# Editing a minibinder against methionyl-tRNA formyltransferase

The binder in this study covers a mixed surface on bacterial methionyl-tRNA formyltransferase: a helix bearing a tryptophan, a second helix that runs into a proline-glutamine-proline loop, and a cluster of positive charges. All structures and binding effects described here are computed, and none has been measured.

Target sequence: MATYEGWCKADDVQVKWEENTSTVFNMIRGADPQPGANTTFNGTKLSLYDAAASSDNTAIPGTVISIGEFGIQISTGDGAVNIGRVRESGSGKVTSSEWAESVGLAVGDLLGT

Starting binder, 90 residues: SEEEREWLNSLTEEDLKKMSSEELIDALILRLVLQYPETDEEDAREMREKYSRYSQEALVANFEFHREYPGVPFNEGLDWLEENGYPPIR

A model of the two together, with the target as the first chain:
Amino acid sequence: MATYEGWCKADDVQVKWEENTSTVFNMIRGADPQPGANTTFNGTKLSLYDAAASSDNTAIPGTVISIGEFGIQISTGDGAVNIGRVRESGSGKVTSSEWAESVGLAVGDLLGT
Amino acid sequence: SEEEREWLNSLTEEDLKKMSSEELIDALILRLVLQYPETDEEDAREMREKYSRYSQEALVANFEFHREYPGVPFNEGLDWLEENGYPPIR
């Protein structure tokens, strides 16, 4: 039986920050809004929305590079992505800055943990 | 609901081709809501907005595609439409 790559597995939408920027960006965009690509922070699962690719990368993959009005930037294997909105399980979508404030996210924090 | 799931499963290609674009979009969104219960009204509005850019024929093709490949994420399904001769008409 043929299975199509990456389409029938729920865990395939889990972001692997060590992959290159285009792979991470395409996974998040492809799953926006459903099912929503996910990551974790302090054991809490969150879905990621409104991705934009960028070339600024000076950190370990998964590291929060910046937190601002237009989103949070997260390092990938060879660049970064900006995430405009997020959703924790059981909650509505909020801006990344609102979420960051609510959980005390700081530059340097590591997603995927 | 289980009744809605049964109705979606009963739709043949011939049935789909007779549906209006609005009916097809309603069915497509219903399918995603049933598959991903966390879908909220904002998600549904975003998906409806994107689906509204496509022809009736494209919406039929998209429904059949997701029936055959149920795990494909929303935007990857739209990418498939564009790659297979169904670009957005708007």

At the start, binder D40, E42, D43 and E46 face target R85, R87 and K93. Binder Y36, M47, P73 and F74 gather around the target's P33-Q34-P35 loop, while binder V72 rests against target W7. Each variant is made from the best design so far, called the template, and compared with it. All edits are to the binder.

## F65I, F74H and D79W

What happens when two phenylalanines and an aspartate change together?

Prediction: The combination is expected to hurt. Binder H74 keeps the backbone hydrogen bond to target Q34 but loses the packing against P33. Binder W79 lies against target N26, R29 and G30, at the cost of a salt bridge to R29. Position 65 has no steady contact either way. Either loss could matter.

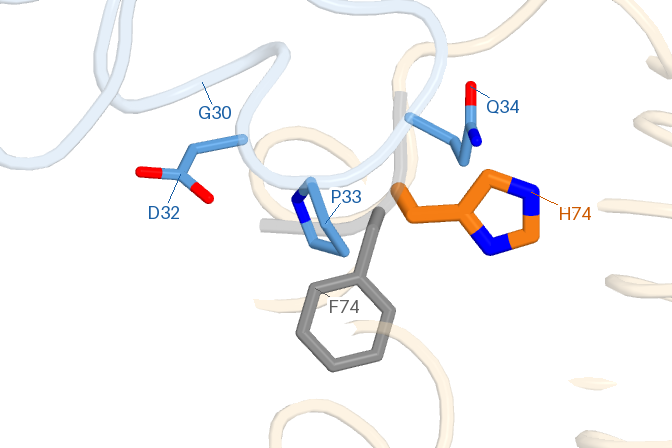
F74H near target G30, D32, P33 and Q34, with the old side chain gray, the new one orange and target residues blue. Each close-up shows one of several predicted models, with close polar atoms joined by dashes; the description keeps to bonds found in a majority of the models.

## N75G

Does position 75 need a side chain?

Prediction: N75G is predicted to be neutral, so the template stays. Asparagine's side-chain hydrogen bonds to the backbone of target R29 and D32 disappear, but glycine bonds through its own backbone to G30 and D32. A new salt bridge from binder K50 to target D32 may also compensate.

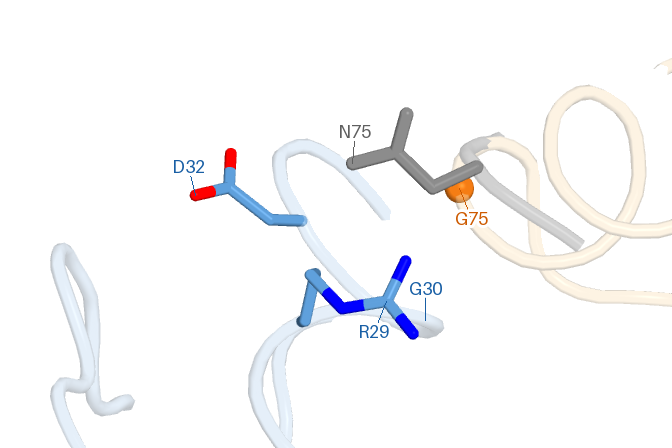
N75G beside target R29, G30 and D32.

## Y36F and D40T

What does removing a tyrosine hydroxyl and a negative charge do?

Prediction: Predicted affinity is lower. Binder F36 meets target Q34 and P35 as tyrosine did, but T40 cannot replace the salt bridge to target R87, and the binder shifts. The lost charge pair is a plausible cause, though neither edit is isolated.

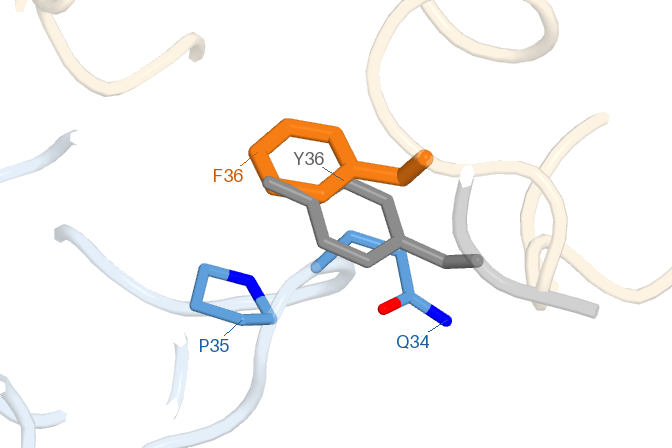
Y36F beside target Q34 and P35.

## F65L and V72N

How do leucine at 65 and asparagine at 72 fare?

Prediction: This pair is expected to help, and it becomes the template. Binder L65 settles against target W7, whereas phenylalanine had no steady partner, and N72 maintains valine's contact with W7. The more flexible leucine may fit the broad indole ring better. The predicted gain comes despite a lost hydrogen bond from binder D43 to target Q34.

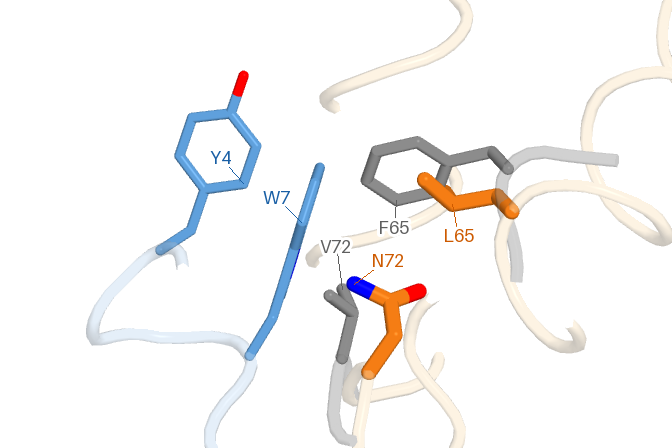
V72N and F65L with target Y4 and W7.

## E46D

What if the acid at 46 is one carbon shorter?

Prediction: E46D is predicted to be strongly deleterious. Aspartate still pairs with target R85, adds K93 and avoids the like charge of D32. However, the binder shifts, its T39 and F74 lose hydrogen bonds to target Q34, and its P73 leaves target A31. Making salt bridges with a shorter side chain may pull the rest of the interface out of register.

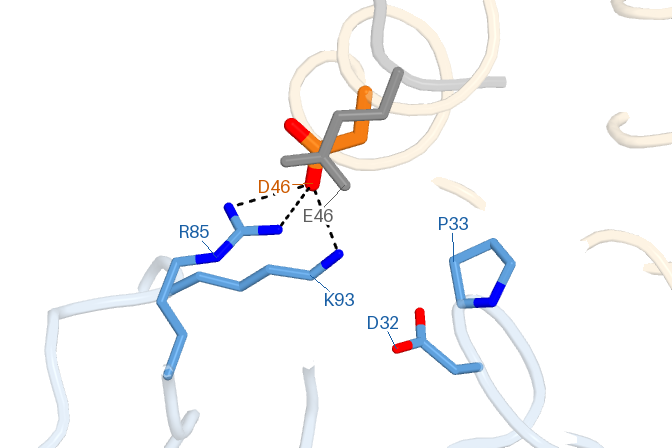
E46D among target D32, P33, R85 and K93.

## Y36F and E76Q

How does Y36F behave alongside an amide at 76?

Prediction: Together they are expected to hurt. Binder F36 adds a contact with target A10. Binder Q76 keeps its backbone bond to target G30 and trades packing against W7 for a hydrogen bond to the G6 backbone. Leaving W7 may be costly, but the contacts give no clear explanation.

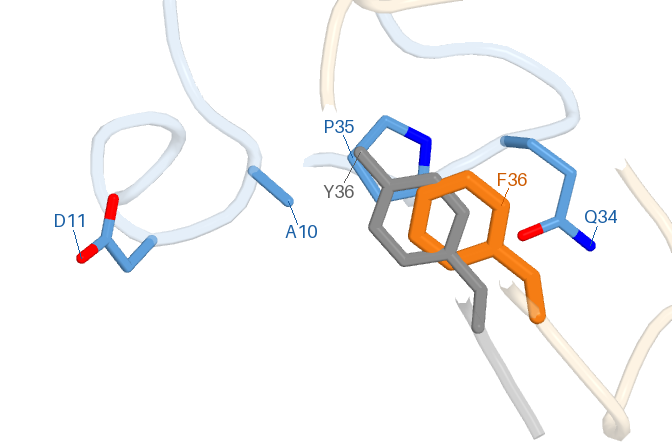
Y36F with target A10, D11, Q34 and P35.

## F74M

Can methionine stand in for the ring at 74?

Prediction: Predicted affinity is lower with F74M. The backbone bond to target Q34 survives, but the side chain now lies against Q34 instead of P33, as histidine did. Aromatic rings stack well against proline, and a flexible chain is probably a poorer partner.

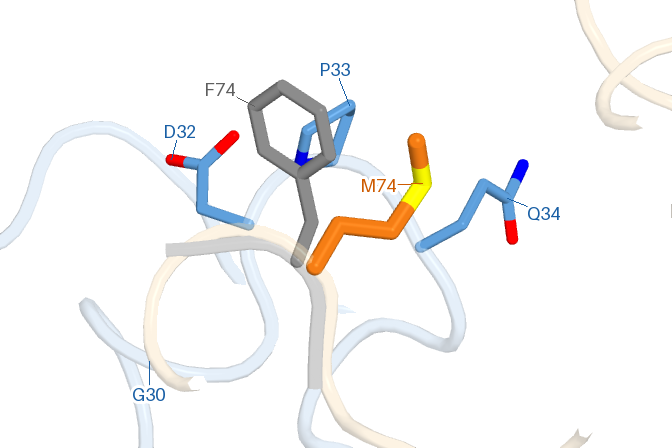
F74M near target G30, D32, P33 and Q34.

## F74S

What about a small, polar serine there?

Prediction: F74S is expected to hurt badly. Serine loses both the packing against target P33 and the backbone bond to Q34, and it only grazes W7. The binder adopts a different pose, suggesting that phenylalanine helps anchor the whole arrangement.

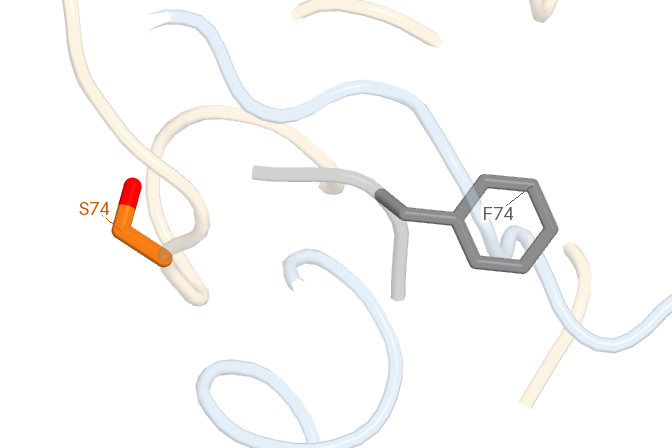
F74S, with the old binder laid onto the new pose and no target residue near enough to draw.

## M47Y and F74L

What if position 47 gains a ring while 74 becomes leucine?

Prediction: Predicted affinity is much lower. Binder Y47 touches target P33 as methionine did, but L74 hardly reaches it. The binder shifts, and its N75 loses a backbone bond to target G30. A nearby ring apparently does not substitute for F74, though Y47 could carry its own cost.

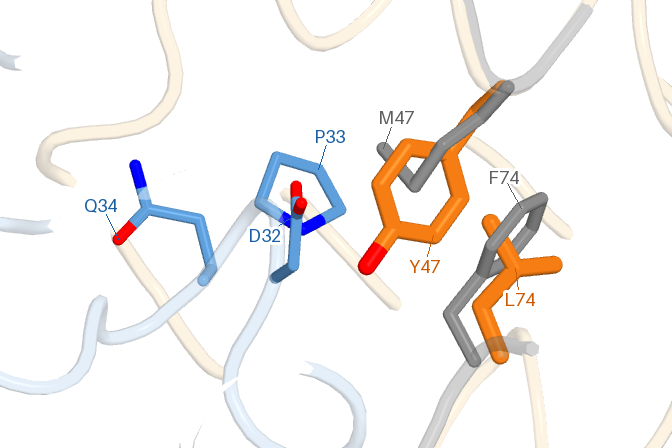
F74L and M47Y near target D32, P33 and Q34, with the old binder laid onto the new pose.

## N72V

What does returning to valine at 72 do?

Prediction: N72V is predicted to be beneficial and is carried forward. Both residues contact target W7, but nonpolar valine probably suits the ring better than an amide does. The template now differs from the start only by F65L, so the earlier gain can be credited to leucine.

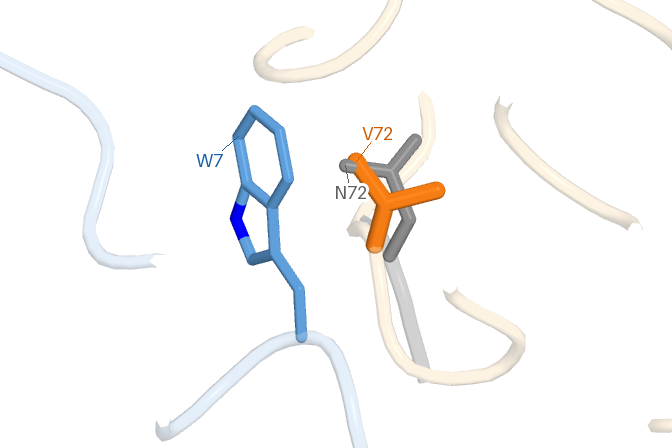
N72V beside target W7.

## G71E and P73L

How does this binder loop respond to replacing its glycine and proline?

Prediction: The edits are expected to hurt. Binder E71 loses glycine's backbone bond to target W7. Binder L73 touches target G30 and A31, where proline reached W7, A31 and P35. The binder shifts, and its Y69 leaves target W7 and C8. Both edits alter backbone preferences, so the loop may be reshaped.

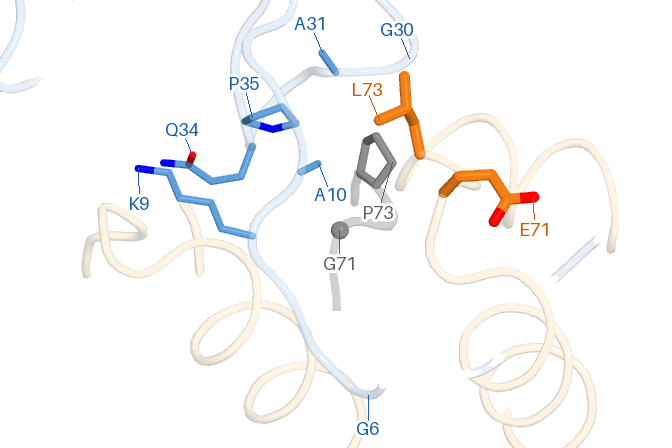
P73L and G71E with target G6, K9, A10, G30, A31, Q34 and P35.

## Y36F, G71F and N75G

What comes of two new phenylalanines and a glycine?

Prediction: Predicted affinity is higher, and all three edits enter the template. Binder F71 keeps the backbone bond to target W7 and spreads its ring across W7, C8, K9 and A10. Binder F36 retains tyrosine's partners, and G75 keeps the backbone bond to target G30. The added packing makes G71F the likeliest contributor, especially as N75G was neutral earlier, but no variant tests it alone.

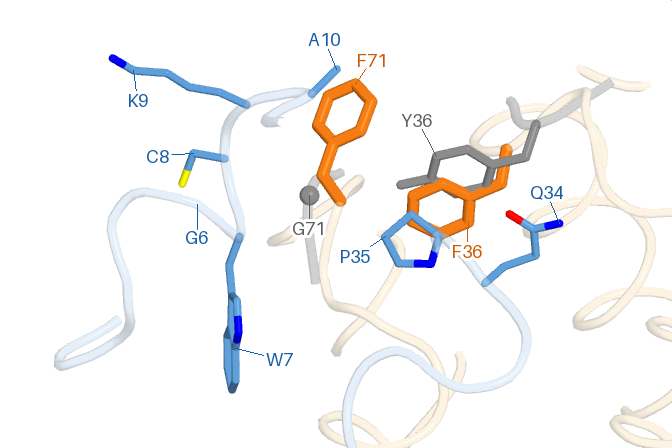
G71F and Y36F with target G6, W7, C8, K9, A10, Q34 and P35.

## F36Y and L65I

Does it matter if tyrosine returns at 36 and leucine 65 becomes its isomer?

Prediction: The pair is predicted to be strongly deleterious. Binder Y36 still meets target Q34 and P35, and I65 still meets target W7. Elsewhere, a hydrogen bond to target Q34 passes from binder D43 to T39. These contacts do not explain so large a drop, although branching near the backbone may make isoleucine less comfortable in its helix.

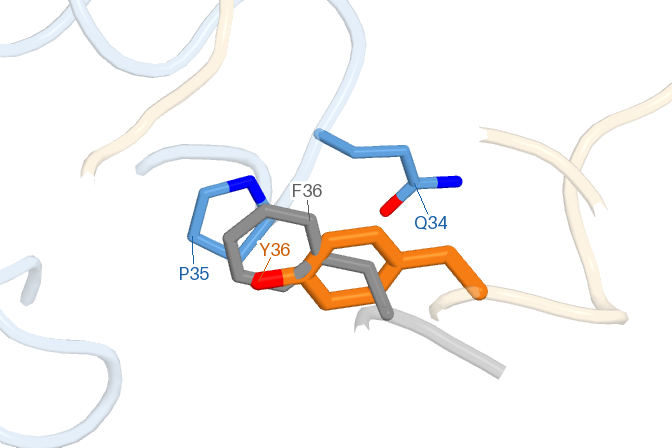
F36Y beside target Q34 and P35.

## L65Q, P73I and G75V

What follows from a polar residue at 65 and branched ones at 73 and 75?

Prediction: This variant is expected to hurt considerably. Binder Q65 loses target W7, I73 gives up target A31 and P35, and V75 touches target G30 without the backbone bond. The binder shifts, and its F71 also loses the bond to W7. With so much disturbed, no single edit can be blamed.

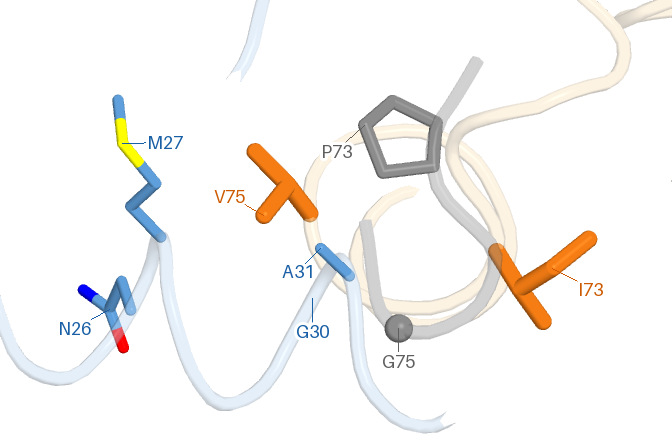
P73I and G75V near target N26, M27, G30 and A31, with the old binder laid onto the new pose.

## F71R and F74V

Can arginine and valine take over from the rings at 71 and 74?

Prediction: Predicted affinity is far lower, and the binder moves on the target. Binder R71 only brushes target C8, losing the backbone bond and the packing from W7 to A10. Binder V74 retains its contacts with target P33 and Q34. That points toward position 71, though every other variant replacing F74 also fares worse.

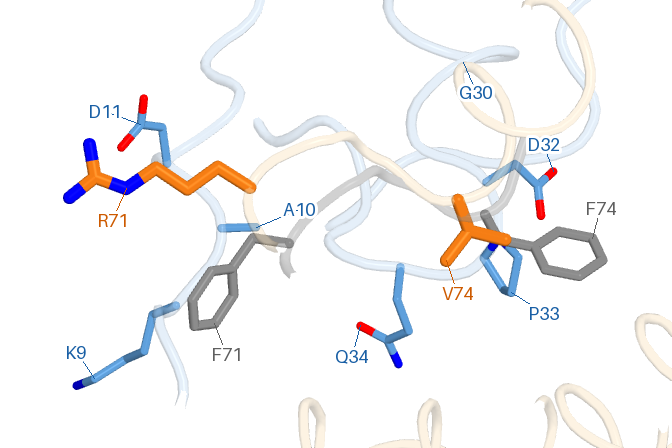
F71R and F74V with target K9, A10, D11, G30, D32, P33 and Q34.

## E38P, L65M and D79G

What if two acids are replaced and 65 becomes methionine?

Prediction: These edits are predicted to be highly deleterious. Binder G79 cannot form the salt bridge to target R29, and M65 leaves target W7 for a faint contact with Y4. Binder F71 also loses its backbone bond to W7. Position 38 is marginal to the interface in both forms, although proline could still distort its loop.

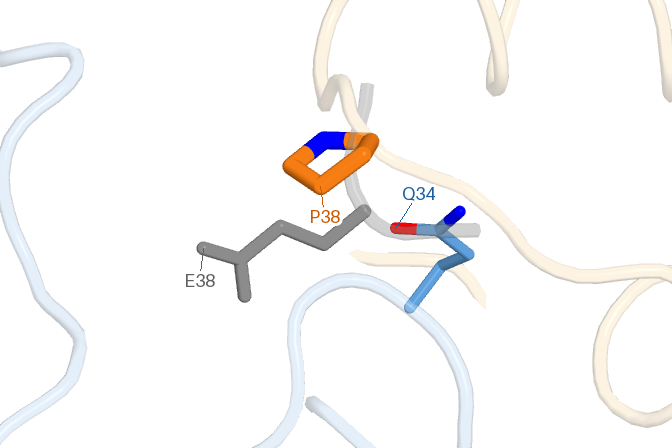
E38P near target Q34.

## F36Y and E68P

How does tyrosine at 36 combine with proline at 68?

Prediction: They are expected to hurt greatly. Binder Y36 keeps the same partners, and position 68 has no steady target contact before or after. Yet the binder shifts, and its F71 loses the bond to target W7 and the packing against K9 and A10. Proline lacks the backbone NH used in helical hydrogen bonds, so it may disturb its helix and the following loop. A cost from Y36 cannot be excluded.

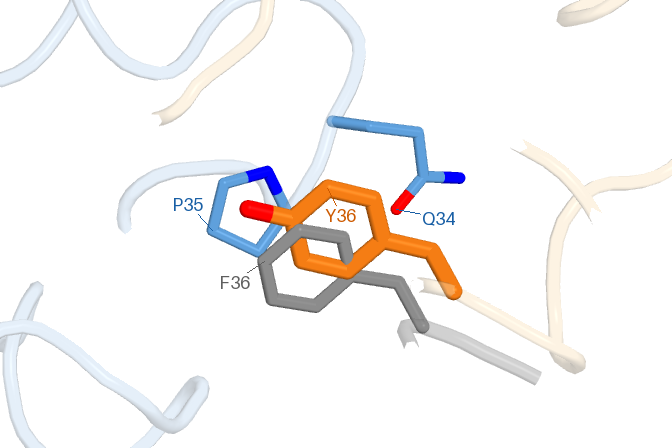
F36Y with target Q34 and P35.

## The resulting design

The best design carries Y36F, F65L, G71F and N75G. Its predicted binding is far better than that of the starting binder, and its interface is modelled with confidence.

Final sequence: SEEEREWLNSLTEEDLKKMSSEELIDALILRLVLQFPETDEEDAREMREKYSRYSQEALVANFELHREYPFVPFGEGLDWLEENGYPPIR

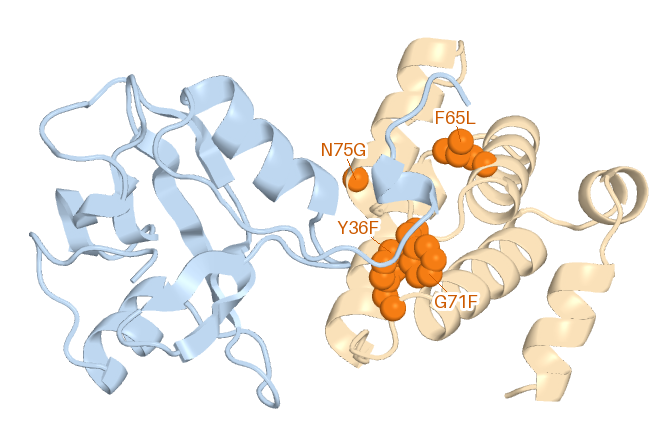
The final complex, with the target pale blue, the binder pale orange and side chains that differ from the start as orange spheres.

## What this target wants from a binder

Around target W7, the predictions favor closely fitted nonpolar side chains: leucine at binder position 65, valine at 72 and, with less direct evidence, phenylalanine at 71, reaching along target W7 to A10.

At the target's P33-Q34-P35 loop, they favor binder F74, with its ring against P33 and its backbone bonded to Q34. Binder M47, P73 and F36 complete that patch, although the preference for phenylalanine over tyrosine at 36 is never isolated. Glycine suffices at 75, where the backbone bonds to target G30.

The favored designs also keep acids at binder 40, 42, 43 and 46 opposite target R85, R87 and K93, and binder D79 opposite target R29. Length appears to matter as well as charge, since glutamate is strongly preferred to aspartate at 46.

The predictions argue against replacing F74, shortening E46 or putting asparagine at 72. On the weaker evidence of combined edits, they also discourage removing the salt bridges at 40 and 79, placing a charge at 71, replacing P73 or introducing proline into the helix at 68.